Nanobody variants against ribosomal protein uS15

The surface this nanobody covers is a largely helical face of small ribosomal subunit protein uS15, from an unclassified member of the Elusimicrobiota, where nonpolar side chains lie among positively charged ones. All structures and binding effects described here are computed estimates, and none has been tested by experiment.

Target sequence: MAITKEAKKTIIDEYRANPKDSGSSAVQIAILTRQIENLANHFKAASKDYASRQGLLKMVSRRKQLLNYLKKSSPERYQQIIQKLDLRK

Starting nanobody: EVQLLESGGGLVQPGGSLRLSCAASGRTSNILSLAWFRQAPGKERELVSEIIGSTFIYYADSVKGRFTISRDNSKNTLYLQMNSLKPEDTAVYYCNAFVLRDSELVNYWGQGTLVTVSS

Here is the predicted structure of the unmutated complex.
Amino acid sequence: MAITKEAKKTIIDEYRANPKDSGSSAVQIAILTRQIENLANHFKAASKDYASRQGLLKMVSRRKQLLNYLKKSSPERYQQIIQKLDLRK
Amino acid sequence: EVQLLESGGGLVQPGGSLRLSCAASGRTSNILSLAWFRQAPGKERELVSEIIGSTFIYYADSVKGRFTISRDNSKNTLYLQMNSLKPEDTAVYYCNAFVLRDSELVNYWGQGTLVTVSS
């Protein structure tokens, strides 16, 4: 589930609403999406036990919570993020 | 609240195929994972296959290559295509969902559908 400082900074720059925004829901959703993808890719080569299943579920749950918040607080931003990350559901 | 209803079980010969369905109804917008479990007589319930989120799919080693899990989000339905069935696959198959409810993960189960593989 590790993500490099460089990849995290790239995501922050791409998804921030302004130059000083590094903690918004959209930024957090984008970071979580990359972490989820990295963990899923790791599992293709690695362990098959369920210890990591719980970690994946927690990240997916946190992302859903942030998406729900964003949908209510900034519907326009929500639509942009859903499209950009291909998270339609 | 989410309700899960399985169908598609039955009696089939070794080498045959069945397709299980699990219809999800109720408040389905926050379903985070969908899974098939099975329980053979005298054995513990075991995970067969699971979809977590939109991209992660797991298969137990005993079914890998023979079973395919899929979902149809427009119908809120989970499927399990079971090919090359063996007597060892005989079990009650259960649909399972993890749902985000008020910041908690809540687990829901269907009632099960019986699959019997016998000559």

Residues are numbered sequentially along each chain, without an antibody numbering scheme. At the start, the binder's CDR1 loop rests L32 against target V60, S61 and K64. In CDR2, E50 forms a salt bridge with target R53, I52 lies against target L56 and L57, S54 meets target K89, and F56 covers target A40, F43 and L56. In CDR3, L100 reaches target K64 and Q65, and L105 meets target L57. Every change is made in the binder, and each variant is compared with the parent, the highest-ranking design up to that point.

1. What does Y58->H in CDR2 do? Result: The variant ranks lower. The parent's tyrosine has no consistent contact with the target, yet with the smaller, more polar histidine the binder cannot be placed reliably. No lost contact accounts for this, and the starting design remains the parent.

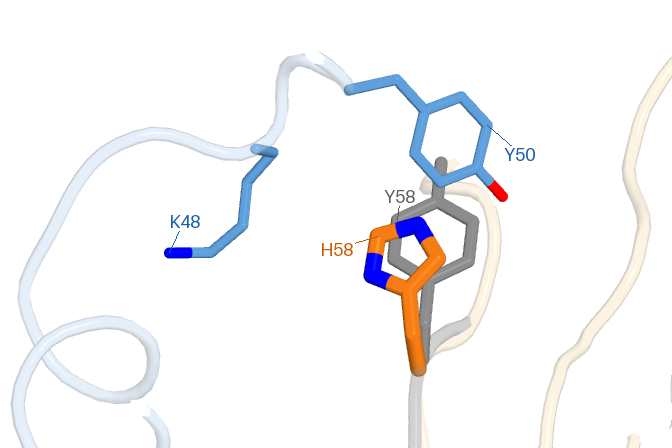
Y58->H overlaid on the parent's pose near target K48 and Y50, with the old side chain in gray, the new one in orange and target residues in blue. Here and below, any dashes link polar atoms that lie close in one sampled model; some don't hold up in repeat predictions, and the text doesn't count them.

2. How does L32->Y + S103->I, in CDR1 and CDR3, compare? Result: It is a poorer predicted binder. In the parent, L32 fits against target V60, S61 and K64, while S103 only grazes target Q65. Both replacements add bulk, and the model no longer settles on a binding position. This pair alone cannot show which change is responsible.

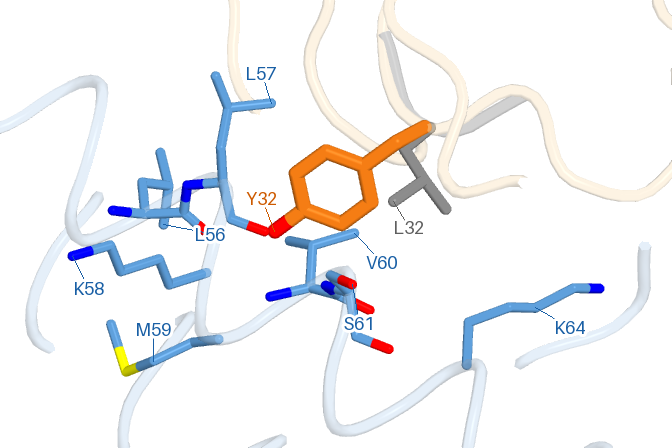
L32->Y overlaid on the parent's pose, with target L57, V60, S61 and K64.

3. What follows from Y58->L + F98->L, in CDR2 and CDR3? Result: The modelled interface deteriorates. Two aromatic rings give way to leucines, and the binder's placement becomes uncertain. Neither ring does much directly in the parent, where Y58 has no stable partner and F98 just brushes target R53, so the contacts offer little explanation.

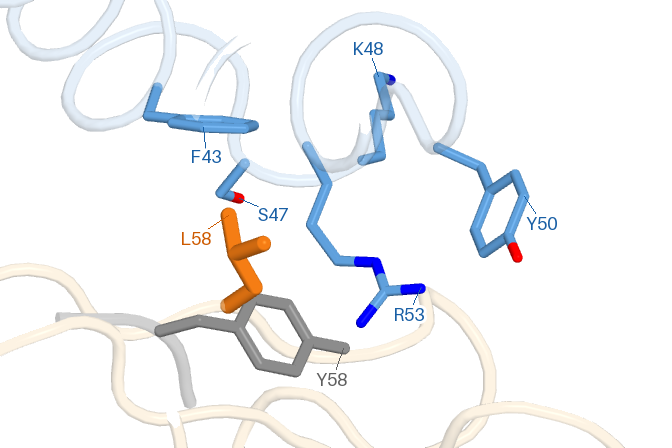
Y58->L beside target F43, S47, K48, Y50 and R53.

4. What is the effect of I52->W + Y58->L, both in CDR2? Result: The pair is predicted to weaken binding. The parent's I52 makes a nonpolar contact with target L56 and L57, and the variant has no dependable bound arrangement. Tryptophan may be too large for that spot, though the accompanying change at binder position 58 could also be the cause.

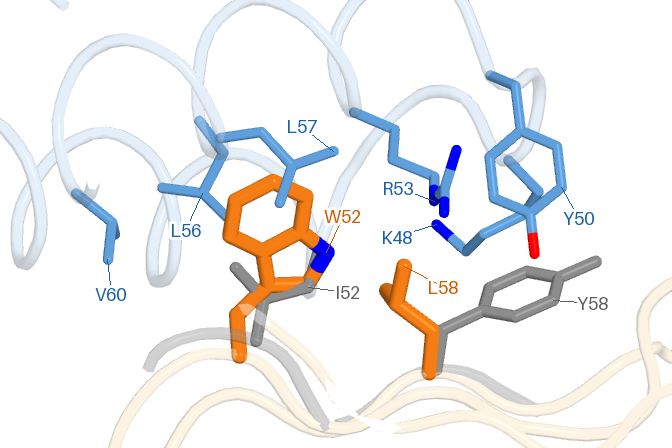
I52->W + Y58->L overlaid on the parent's pose, with target Y50, R53, L56, L57 and V60.

5. How does Y58->R fare? Result: This variant ranks below the parent. A flexible, positively charged side chain replaces a ring with no regular target partner, and the modelled complex becomes unreliable. Arginine may be unwelcome near target K48 and R53, but no contact confirms such repulsion.

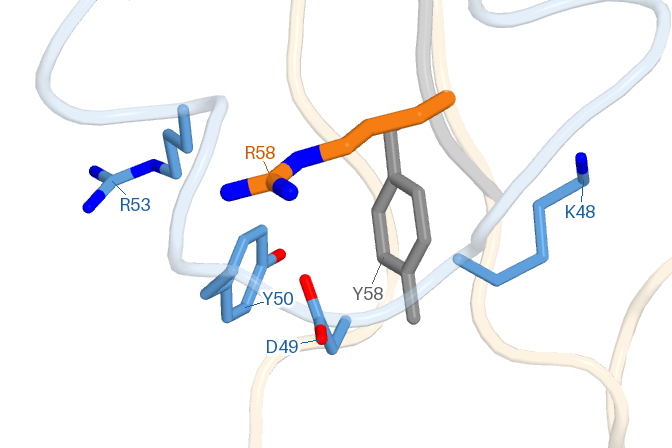
Y58->R overlaid on the parent's pose, with target K48, D49, Y50 and R53.

6. What does L32->Y do alone? Result: The modelled interaction gets weaker. Leucine's fit against target V60, S61 and K64 gives way to an ill-defined placement of the binder, perhaps because a long, rigid tyrosine does not sit as well against this helix. This change could suffice to explain variant 2, leaving the effect of S103->I unknown.

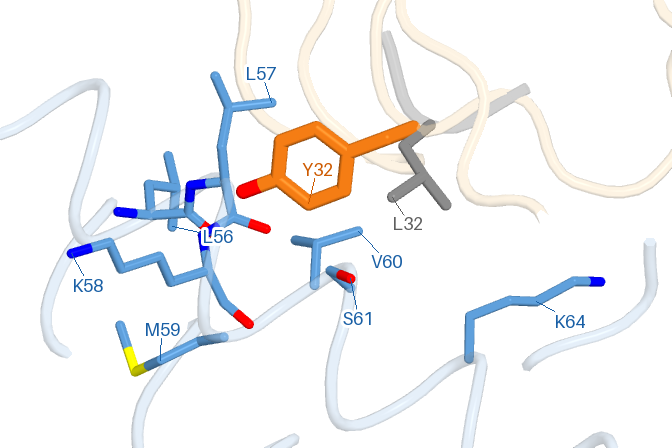
L32->Y overlaid on the parent's pose beside the target stretch from L56 to S61, and K64.

7. What comes of I52->Y + S54->D in CDR2? Result: The design is a poorer predicted binder. In the parent, I52 meets target L56 and L57, and S54 meets target K89. An aspartate could in principle pair with that lysine, but the model gives no trustworthy complex to show it. The two effects cannot be separated, and the starting design is still the parent.

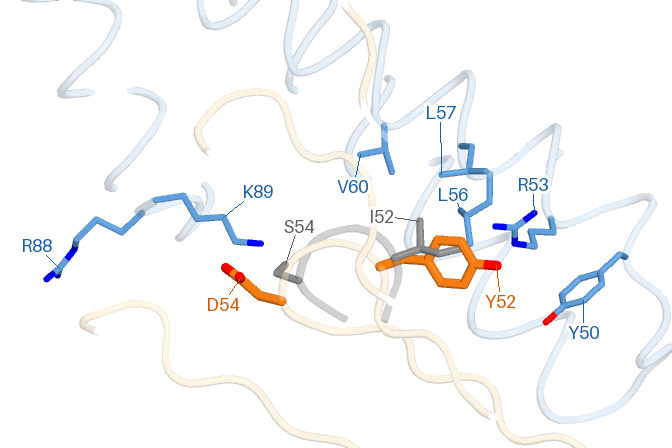
I52->Y + S54->D overlaid on the parent's pose, with target L56, L57, V60, R88 and K89.

8. What happens with G53->T in CDR2? Result: The modelled interface improves. Glycine lies at the edge of contact with target V60, and threonine lightly touches both V60 and R63. Elsewhere, binder framework residue F37 now leans on target R53, and binder N96 hydrogen-bonds to the same arginine. Since threonine adds little contact itself, it may act by restricting the loop and adjusting how the binder sits. This variant becomes the parent.

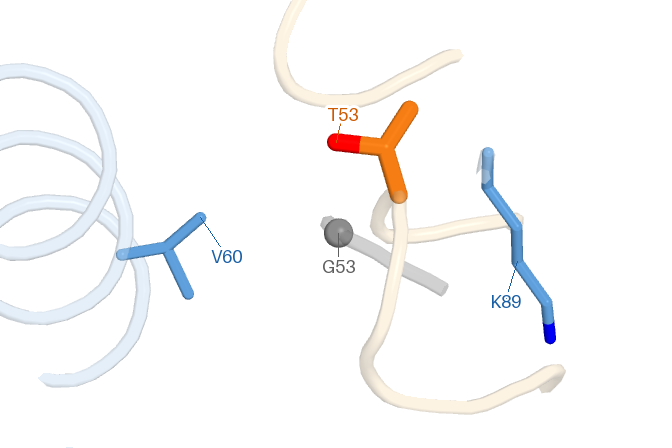
G53->T with target V60 and K89.

9. How does Y58->F compare? Result: The variant ranks far higher. In the parent carrying T53, Y58 now lies against target F43 and S47 and hydrogen-bonds to S47. Phenylalanine gives up that bond and nestles among target A40, F43, K44 and L56. Removing the hydroxyl probably lets the ring enter a mostly nonpolar patch without burying a polar group. Nearby, binder F56 trades target K44 and L56 for I36, while binder T53 closes on target V60 and binder L105 gains target S61. The change is carried forward with T53.

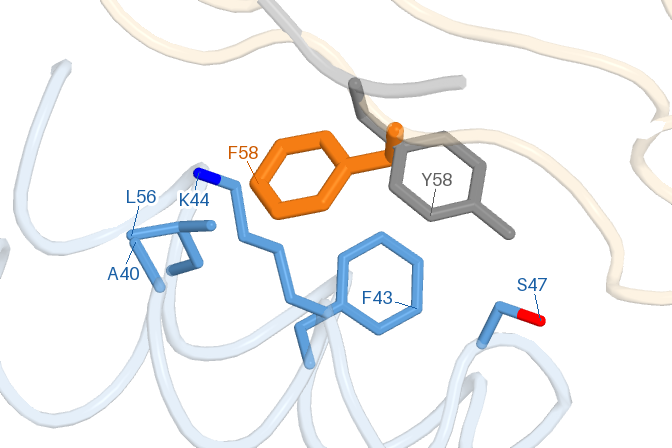
Y58->F with target A40, F43, K44, S47 and L56.

10. What does Y59->Q + S103->T, in CDR2 and CDR3, do? Result: The ranking is essentially unchanged. Binder position 59 skims target S47 with either side chain. The backbone hydrogen bond from binder S103 to target Q65 fades to a slight touch with threonine. Both positions seem peripheral, although opposing effects could cancel. The parent is kept.

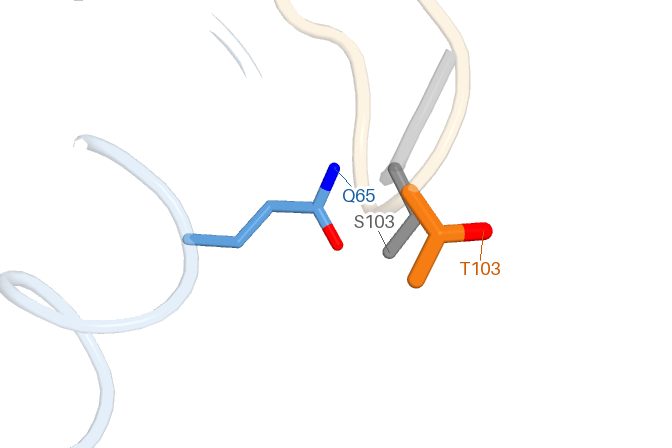
S103->T beside target Q65.

11. What is the effect of F56->V in CDR2? Result: It is predicted to weaken binding. Phenylalanine spans target I36 and A40, whereas valine reaches only A40. Both side chains are hydrophobic, so the likely cost is the shorter reach, which leaves I36 less covered.

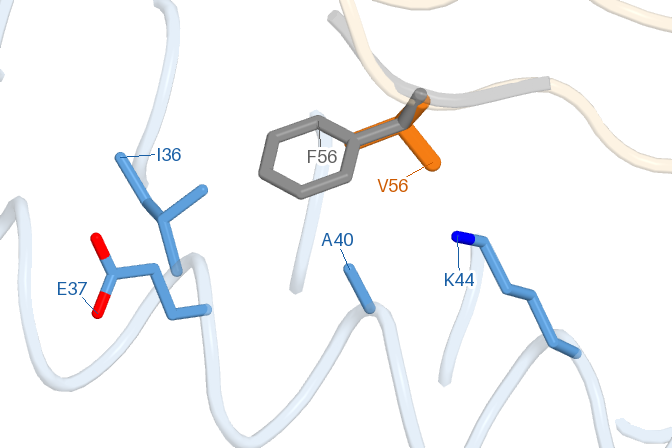
F56->V with target I36, E37, A40 and K44.

12. How does F58->N fare? Result: The modelled interface deteriorates sharply. Of the ring's partners, target A40, F43, K44 and L56, asparagine keeps only F43. The hydrogen bond between binder N96 and target R53 also disappears. A short polar amide appears to be a poor filler for this nonpolar patch.

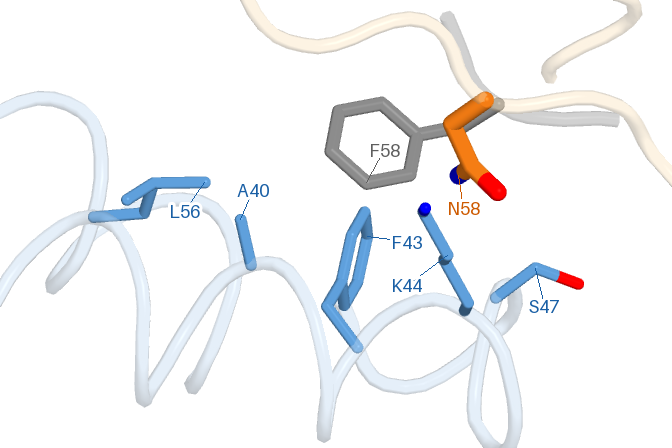
F58->N with target A40, F43, K44, S47 and L56.

13. What follows from F98->I in CDR3? Result: Predicted binding stays about level. Phenylalanine contacts target R53 and L57, and isoleucine retains only L57. Binder F37 and N96 also lose their hold on target R53. The ring and these supporting contacts therefore seem dispensable here, but the parent keeps F98.

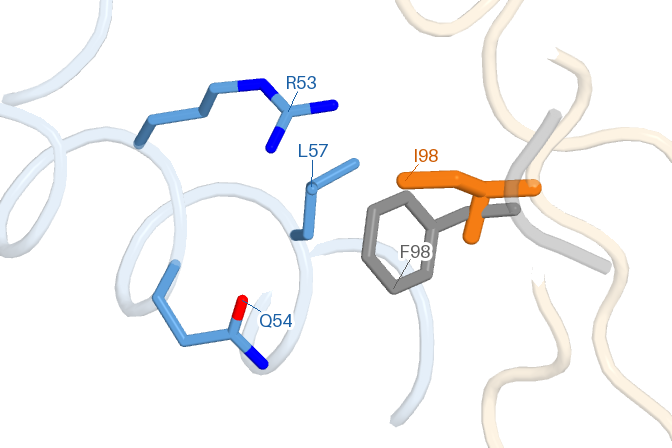
F98->I with target R53, Q54 and L57.

14. What happens with I52->L? Result: The design is a much poorer predicted binder. Isoleucine sits against target L56 and L57, but with its isomer the model finds no convincing way to dock the binder. Size and hydrophobicity are nearly identical, which points to shape: branching next to the backbone may suit the fit or the loop's conformation. Variants 4 and 7, which put aromatic rings here alongside other changes, are consistent with that reading.

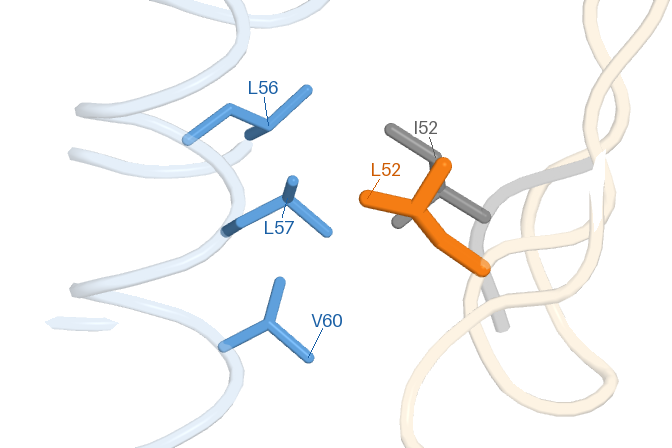
I52->L with target L56, L57 and V60.

15. How does S33->W in CDR1 compare? Result: It ranks far lower. The small serine is just within reach of target R53 and L57, and with tryptophan the bound position becomes doubtful. A light contact need not mean spare room, and the large ring probably crowds the middle of the interface.

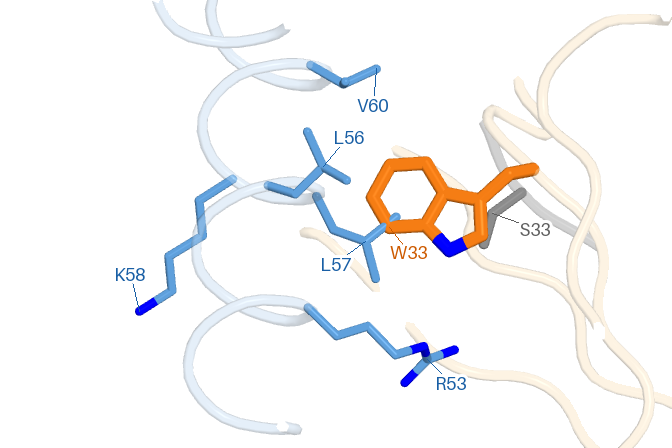
S33->W overlaid on the parent's pose, with target R53, L56, L57, K58 and V60.

16. What does F58->S do? Result: The modelled interaction gets much weaker. Serine retains target F43 but loses A40, K44 and L56, and binder framework residue L47 loses its packing against target Y50. As with asparagine, a small polar group seems unable to replace the ring's broad nonpolar surface.

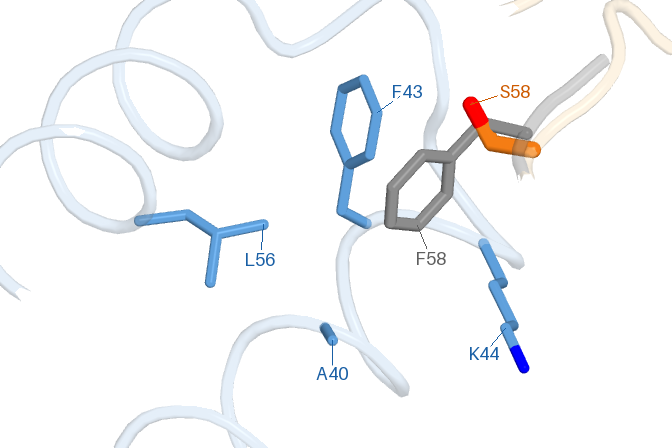
F58->S with target A40, F43, K44 and L56.

17. What comes of F98->A + L100->G in CDR3? Result: The pair is predicted to strengthen binding. F98's contacts with target R53 and L57 shrink to a glancing one with L57. L100's contacts with target K64 and Q65 vanish, with glycine only grazing target S61. New backbone hydrogen bonds link binder S29 to target K64 and binder D102 to target Q65. Binder L105 exchanges target S61 for Q54, and binder L32 lets go of target V60 and K64. Less bulk may allow the loops to resettle and offer their backbones to these polar groups, though neither change can be credited alone. Both are kept.

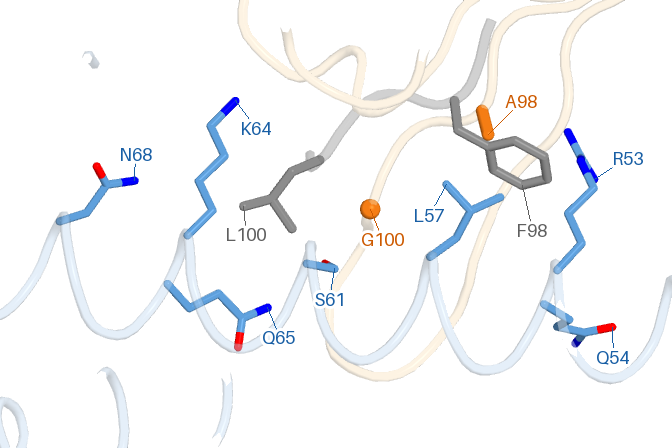
F98->A + L100->G with target R53, Q54, L57, S61, K64 and Q65.

The best design overall is variant 17, which carries G53->T + Y58->F + F98->A + L100->G. It ranks far above the starting nanobody, and its predicted interface is of moderate confidence.

Final nanobody: EVQLLESGGGLVQPGGSLRLSCAASGRTSNILSLAWFRQAPGKERELVSEIITSTFIFYADSVKGRFTISRDNSKNTLYLQMNSLKPEDTAVYYCNAAVGRDSELVNYWGQGTLVTVSS

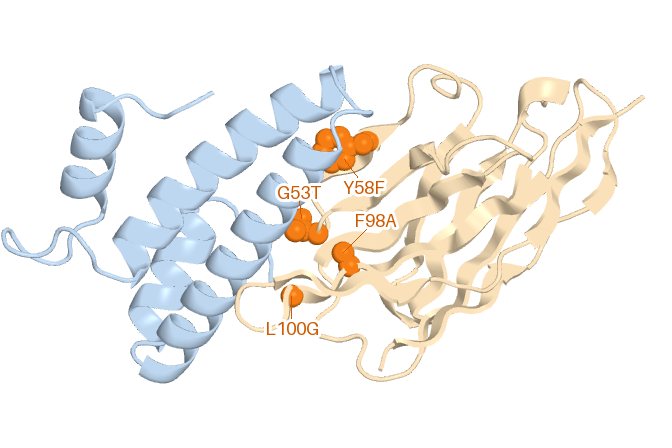
The whole final complex, with the target in pale blue, the binder in pale orange and side chains that differ from the start as orange spheres.

What does this target want from a binder? The predictions chiefly favor well-shaped nonpolar side chains in CDR2: phenylalanine at 58 against target A40, F43, K44 and L56, a far-reaching residue such as phenylalanine at 56 over target I36 and A40, and isoleucine at 52 against target L56 and L57. Threonine is preferred to glycine at binder position 53, beside target V60.

Around this core, target R53 pairs with binder E50 and is also held by binder F37 and N96. Binder L47 meets target F43 and Y50, and binder L105 meets target Q54, L57 and K58. None of these binder residues is varied, so their best chemistry is unknown. The models also favor small residues at binder positions 98 and 100 together, accompanied by backbone hydrogen bonds to target K64 and Q65. They disfavor polar or charged side chains at binder position 58, valine at 56, even the closely related leucine at 52, and bulky rings at 32 and 33.